Student: The target is the excinuclease ABC C subunit domain protein from Cyanobacteriota: MPTNDSDLQIQARRILDAIAFIPFEQCQPLTRGFETIPARPGIYAIRHRTDGLLYIGKTKSLRGRFSGGHKAFLWAWLDKYSAEDIRIAVQTISHWQNPALLLELEAIILRATEPPYNVQIPTEM

The starting nanobody, numbered sequentially along its chain, is: QLQLVESGGGLVQAGGSMRLSCAASRNSGATVDGWHRQAPGKQRELVAKILGGFALYADSVKGRFTISRDNTKNTVYLQMNSLKVEDTAVYYCAAREPYEAGNYWGQGTQVTVSS

Computed backbone of the complex, before any changes:
Amino acid sequence: MPTNDSDLQIQARRILDAIAFIPFEQCQPLTRGFETIPARPGIYAIRHRTDGLLYIGKTKSLRGRFSGGHKAFLWAWLDKYSAEDIRIAVQTISHWQNPALLLELEAIILRATEPPYNVQIPTEM
Amino acid sequence: QLQLVESGGGLVQAGGSMRLSCAASRNSGATVDGWHRQAPGKQRELVAKILGGFALYADSVKGRFTISRDNTKNTVYLQMNSLKVEDTAVYYCAAREPYEAGNYWGQGTQVTVSS
């Protein structure tokens, strides 16, 4: 399989379109069962209505990732965000080939976006 | 204190072109990364964003607007071509500190496209 920087940049561009730049109103609201989120591997973002991108992650199952709660939701609650202002955007991988590809794509995307919850979160005086 | 300085707005006829720029007023950790706009009576909407070299656009401006950044000046530009009356709005630049939630906003610059 070809794996060069151009191909990775093109794939990263598609993912950023799908998770970071689509309008908030098109992202999926927090619902009880997450049944609208596919149980497939992919990359996802947790978005805030006005404060933007909060967290990006990857997973073998997008629906499974949210079923038991997510640490970013706890952090959002501690930051006083309302659940109505938090949504999820996802991008499935059209076919799974190699976990290292997902790691590389995640790394490119995290370097471009630097979301607040992807680092050590406790802010200290 | 960070201040975003916007320039380049004004009046232009439909079909014309205009270039907006936005620079941070001081050396800081914040990165200017995009443009939003707000037309009268409408919500502010994302127009273009540039993150880590990726330029992304609202569908309504694709092919007509180009965002670019000069990292050495922490300055972002929006080249707007083939302007339409629908592009009339106050345009706001935005900046964000890495690993922080929220945006810094400029005061806005008016773009008016006359028919």

Tutor: Every structure and outcome here expresses how a prediction model sees the interface, and none is a laboratory measurement.

Student: What happens with E to R at position 100 and A to P at position 101, in the binder's CDR3?

Tutor: The pair is predicted to be advantageous, so this mutant becomes the template for further changes. Binder A101 only grazes target D51, L54, Y81 and P116, whereas the proline settles against P116. Position 100 just brushes that same residue with either side chain. Proline may stiffen the loop while supplying a nonpolar surface, but its effect cannot be separated from the charge reversal beside it.

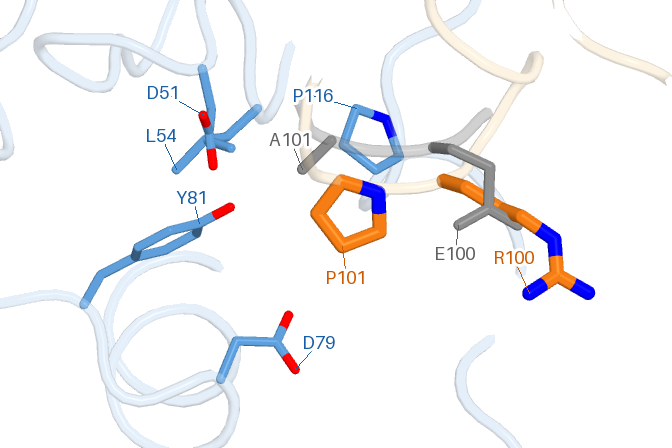
Binder E to R at position 100 and A to P at position 101, with old side chains gray, new ones orange, and target D51, L54, D79, Y81 and P116 blue. Here and below, any dashes link polar atoms that lie close in one sampled model; the description keeps to bonds found in a majority of the models.

Student: What about P to K at position 98, in the same loop?

Tutor: This is predicted to be advantageous, and the lysine joins the template. The proline rests against target E114, while the positively charged lysine forms a salt bridge with it. Binder Y99 loses its packing and backbone hydrogen bond with E114, but binder P101 gains packing against target L54, Y81 and Y117. The benefit may come from the charge pairing, a reseated loop, or both.

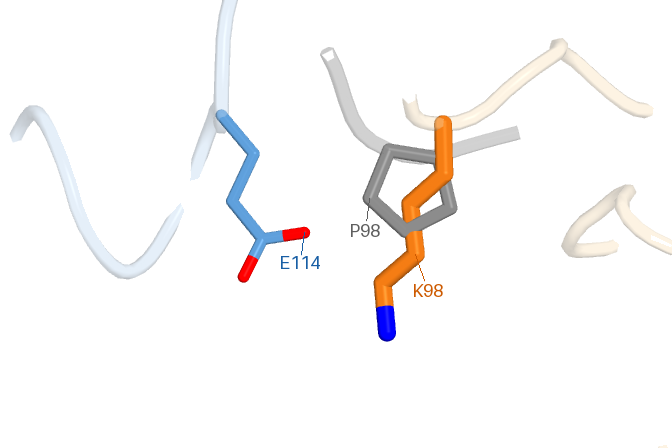
Binder P to K at position 98, with target E114.

Student: Suppose we combine G to M at position 52, A to W at position 55 and N to K at position 103.

Tutor: That mutant is predicted to be strongly damaging, and the template stays. In CDR3, the lysine lacks the hydrogen bond that N103 makes to the backbone of target T50. In CDR2, M52 only skims the target, and W55 keeps the backbone hydrogen bond to target R13. Binder L46 and K49 also lose their packing against target F21. Added bulk may shift the binder, though no single change can be blamed.

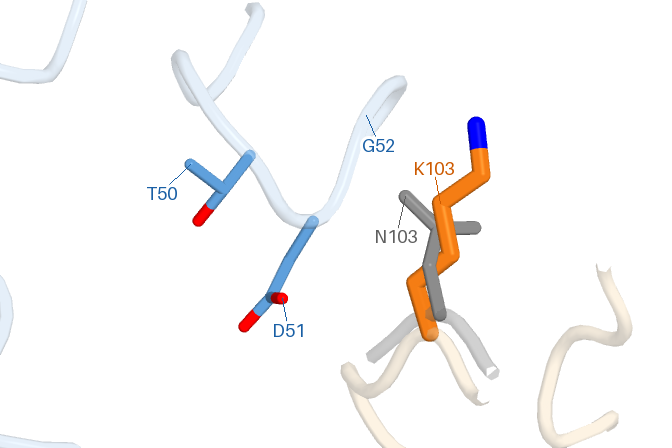
Binder N to K at position 103, with target T50, D51 and G52.

Student: And F to L at position 54, R to S at position 96 and G to H at position 102?

Tutor: Together they are predicted to be severely damaging. In the template, CDR2 residue F54 lies against a helical patch of target Q9, A12, R13, L16, I108 and A112. Binder R96 hydrogen bonds to the backbone of target T113, and G102 grazes target D51. The mutant cannot be placed reliably, so its contacts are unknown, but losing both the broad ring and the long hydrogen bond donor is plausibly costly.

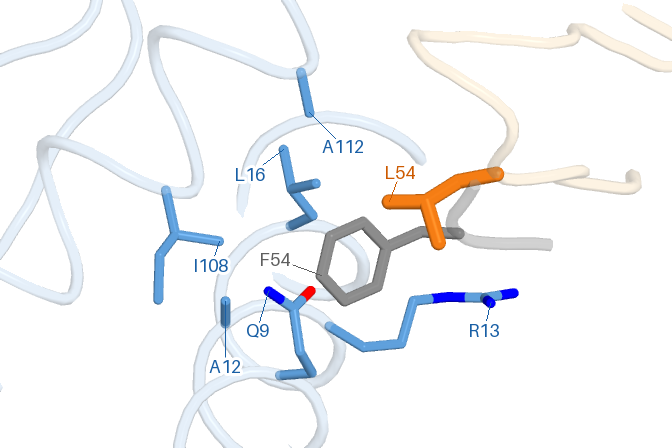
Binder F to L at position 54, with target Q9, A12, R13, L16, I108 and A112.

Student: How do A to G at position 55 and G to D at position 102 fare?

Tutor: They are predicted to be damaging and are dropped. Glycine preserves the backbone hydrogen bond to target R13, which needs no side chain. The aspartate lightly touches target D51 and Y81. Binder N103 gains packing and a backbone hydrogen bond with D51, but R96 loses its bond to target T113, and P101 its packing on target L54. An acid near the acidic D51 may unsettle CDR3, or glycine may loosen CDR2.

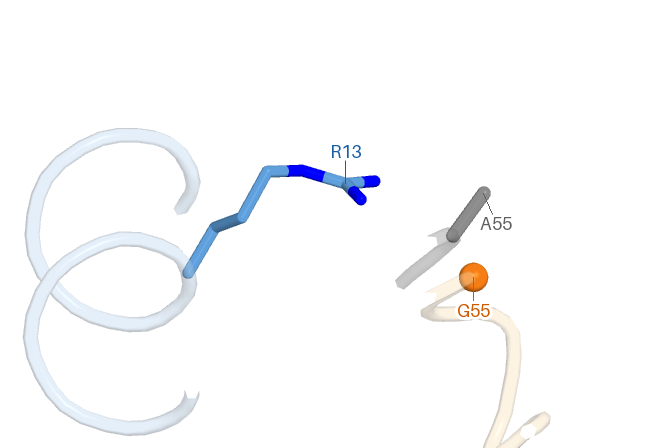
Binder A to G at position 55, with target R13.

Student: What of F to L at position 54, A to V at position 55 and R to I at position 100?

Tutor: This set is predicted to be highly damaging. No dependable binding arrangement emerges, so we cannot follow the helical packing of binder F54, the bond from A55 to target R13, or the light touch of R100 on target P116. All the new side chains are hydrophobic, which suggests that nonpolar character alone does not secure a fit.

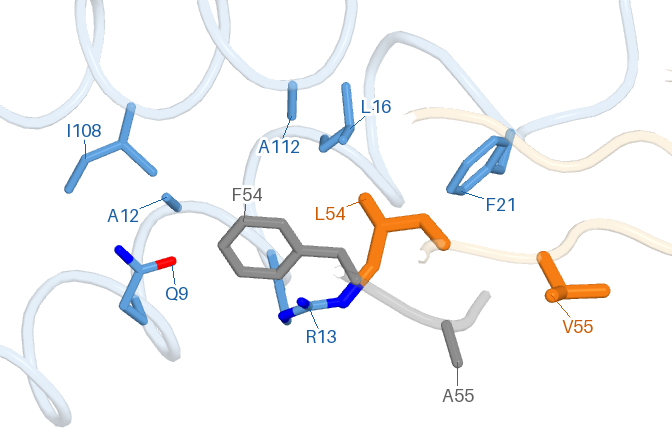
Binder F to L at position 54 and A to V at position 55, with target Q9, A12, R13, L16, F21, I108 and A112.

Student: What does F to I at position 54 do alone?

Tutor: It is predicted to be damaging, so phenylalanine stays. Isoleucine still packs against target R13 and L16, but no longer against Q9, A12, I108 or A112. Binder L56 picks up target D17, without making up the difference. The likely reason is shape: a flat aromatic ring spans this patch, while a shorter, branched side chain covers only part of it.

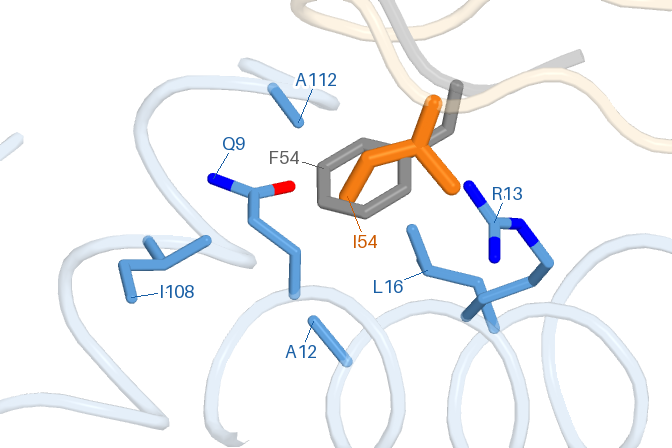
Binder F to I at position 54, with target Q9, A12, R13, L16, I108 and A112.

Student: Consider K to R at position 49, F to L at position 54 and N to R at position 103.

Tutor: The combination is predicted to be severely damaging. It replaces the binder's lysine against target F21, its ring on the helical patch, and its asparagine bonded to target T50. The new placement is too uncertain to describe. Every mutant with leucine at binder position 54 fares very poorly, which casts suspicion on it, although it always comes with other changes.

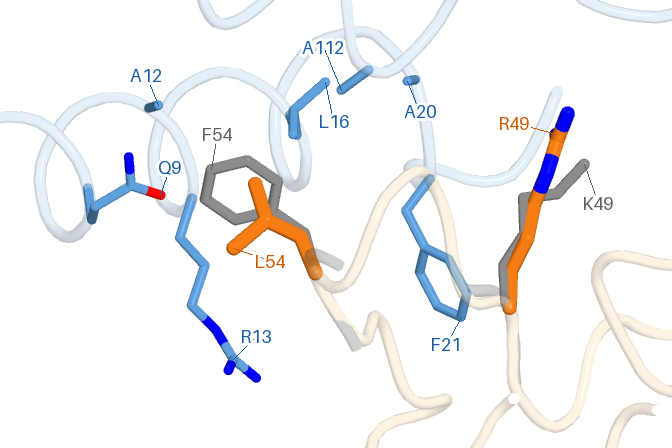
Binder K to R at position 49 and F to L at position 54, overlaid on the template's pose, with target Q9, A12, R13, L16, A20, F21 and A112.

Student: What about K to I at position 49 with K to N at position 98?

Tutor: These are predicted to be strongly damaging, leaving the template as it is. Binder K49, in CDR2, lies against target F21, and K98 pairs with target E114. Lysine's long chain suits an aromatic face that isoleucine may struggle to reach, and neutral asparagine cannot form a salt bridge. Both explanations are inferences, since the mutant has no trustworthy pose.

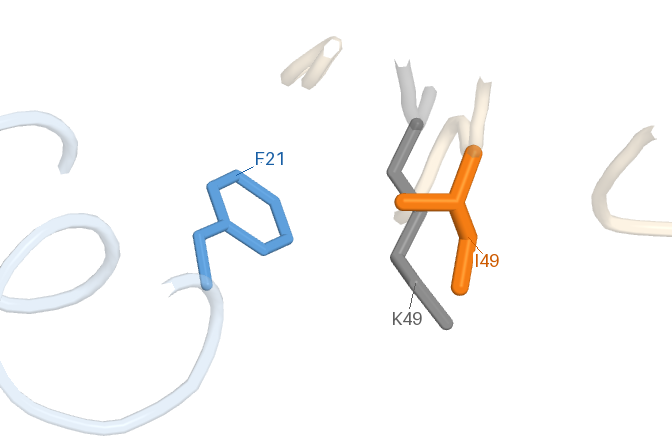
Binder K to I at position 49, with target F21.

Student: And T to I at position 31, G to P at position 53 and Y to F at position 99?

Tutor: This mutant is predicted to be advantageous, and all three changes enter the template. Position 31, in CDR1, has no stable target contact either way. In CDR2, proline brushes target Q9 and A112, where glycine makes no steady contact. Binder Y99 packs against target V119, whereas F99 merely grazes P116. These contacts do not explain the gain, though proline might help hold the neighboring F54 in place.

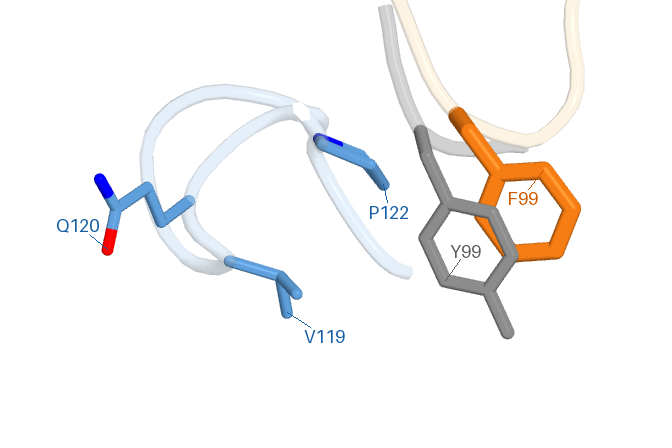
Binder Y to F at position 99, with target V119, Q120 and P122.

Student: How about G to P at position 52 and Y to V at position 57?

Tutor: This CDR2 pair is predicted to be damaging and is not kept. Position 52 skims target A112 before and after. Binder Y57 lightly touches target F21, and valine does likewise with F21 and R13. The clearer difference is in CDR3, where R96 loses its hydrogen bond to target T113, so the cost may be indirect.

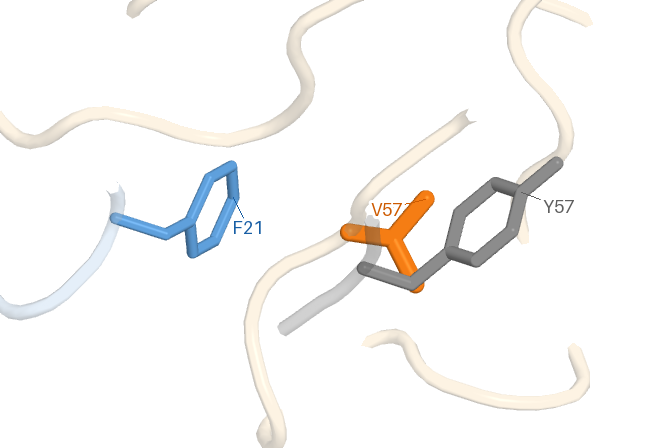
Binder Y to V at position 57, with target F21.

Student: What follows from K to F at position 49, G to M at position 52 and G to Y at position 102?

Tutor: They are predicted to be highly damaging. The template has K49 against target F21 and the two glycines just touching target A112 and D51, while the mutant cannot be positioned with confidence. Large side chains may crowd those places or disfavor backbone shapes that glycine allows.

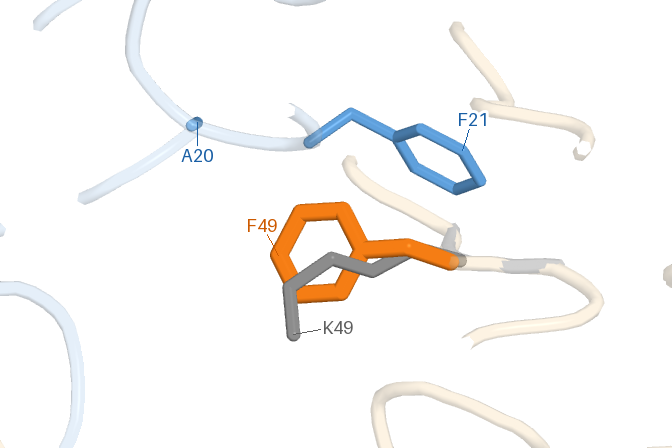
Binder K to F at position 49, overlaid on the template's pose, with target A20 and F21.

Student: And F to L at position 99 with G to D at position 102?

Tutor: That is predicted to be damaging. Leucine grazes target P116 much as phenylalanine does. The aspartate, however, puts a negative charge near target D51, which glycine only brushes, and binder P101 loses its packing on target L54. Both mutants carrying D102 lose that packing, consistent with repulsion shifting the loop, though neither isolates the change.

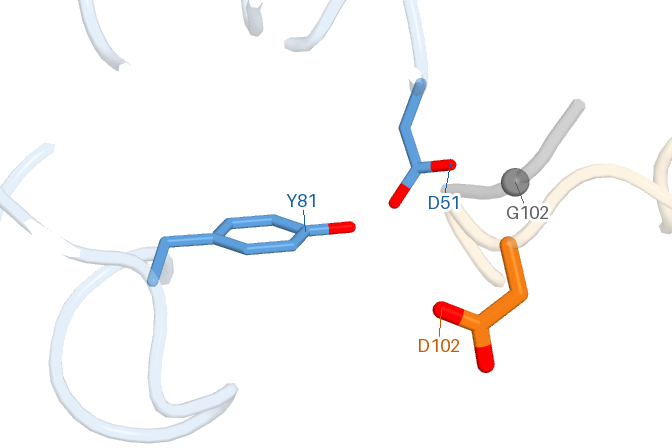
Binder G to D at position 102, with target D51 and Y81.

Student: What if we make K to P at position 98, restoring the starting residue?

Tutor: The reversal is predicted to be strongly damaging, so lysine remains. In this template K98 has no steady target contact, so its earlier salt bridge cannot be the whole explanation. Proline grazes target E114 and binder R96 gains a salt bridge there, but P101 loses its packing on target L54 and Y117. Both directions of this swap suggest that lysine lets CDR3 seat P101 more fully.

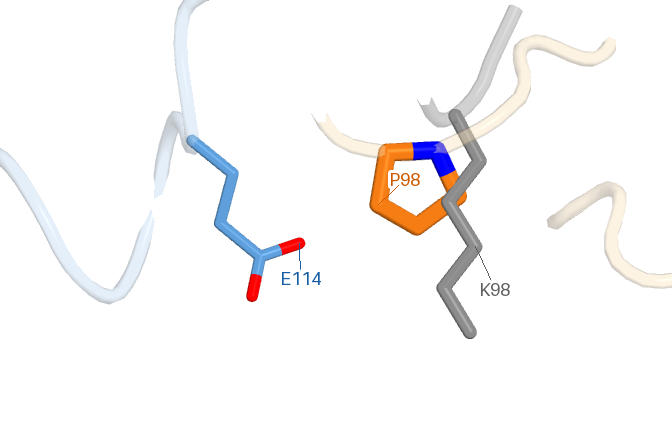
Binder K to P at position 98, with target E114.

Student: What do L to Y at position 56 and P to R at position 101 do?

Tutor: They are predicted to be damaging. Binder L56, in CDR2, packs against target L16 and F21, while tyrosine keeps only F21. Binder P101 nestles among target L54, Y81, P116 and Y117. Arginine keeps Y81 and turns to target D79, making a salt bridge, packing against it and hydrogen bonding to its backbone. The new polar contacts apparently do not repay the nonpolar packing lost at the two sites.

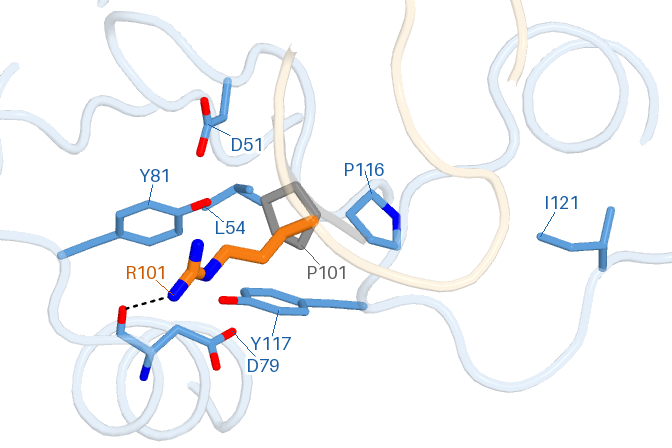
Binder P to R at position 101, with target D51, L54, D79, Y81, P116, Y117 and I121.

Student: And R to G at position 100?

Tutor: It is predicted to be severely damaging, and arginine is retained. Either residue only skims target P116, yet with glycine, binder P101 loses packing on target L54 and P116, and K49 on target F21. Glycine's flexibility or the lost charge may disturb how the binder sits, so even a residue with little direct contact can matter.

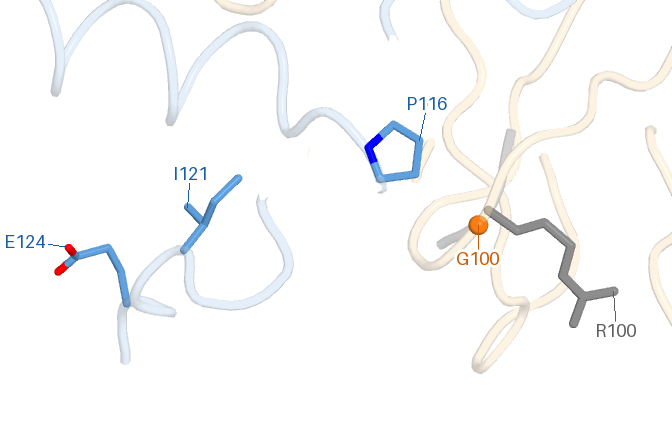
Binder R to G at position 100, with target P116, I121 and E124.

Student: Which mutant ranks best overall?

Tutor: The current template, carrying I31, P53, K98, F99, R100 and P101. Together these changes are predicted to be strongly advantageous over the start, with moderate confidence in the modelled interface. Its sequence is: QLQLVESGGGLVQAGGSMRLSCAASRNSGAIVDGWHRQAPGKQRELVAKILGPFALYADSVKGRFTISRDNTKNTVYLQMNSLKVEDTAVYYCAAREKFRPGNYWGQGTQVTVSS

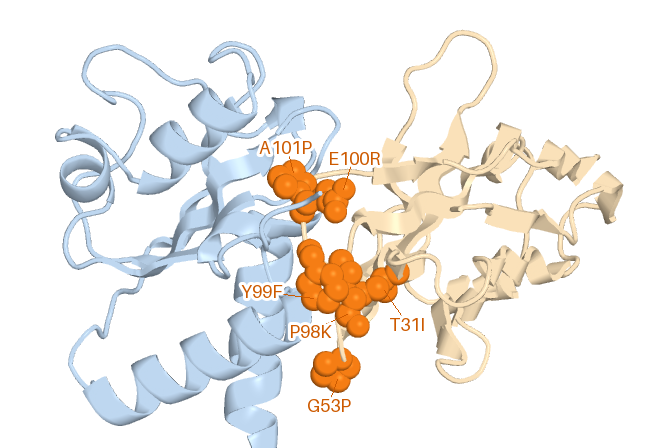
The whole final complex, with the target pale blue, the binder pale orange, and side chains that differ from the start as orange spheres.

Student: So what does this target want from a binder?

Tutor: The predictions favor packing in two regions. On the helical patch, they favor an aromatic ring at binder position 54, with nonpolar L46, L56 and A58 and the long chain of K49 gathered around target F21. In CDR3, they favor a compact proline at 101 against target L54, Y81, P116 and Y117, apparently supported by lysine at 98 and arginine at 100. Hydrogen bonds complete the interface, from the backbone of binder A55 to target R13, and from binder R96 and N103 to the backbones of target T113 and T50.

In the binder, single changes argue against isoleucine at 54, proline at 98 and glycine at 100. Combined changes argue, less directly, against leucine at 54, replacing K49, G52 or N103, and putting an acidic or bulky side chain at 102 beside target D51.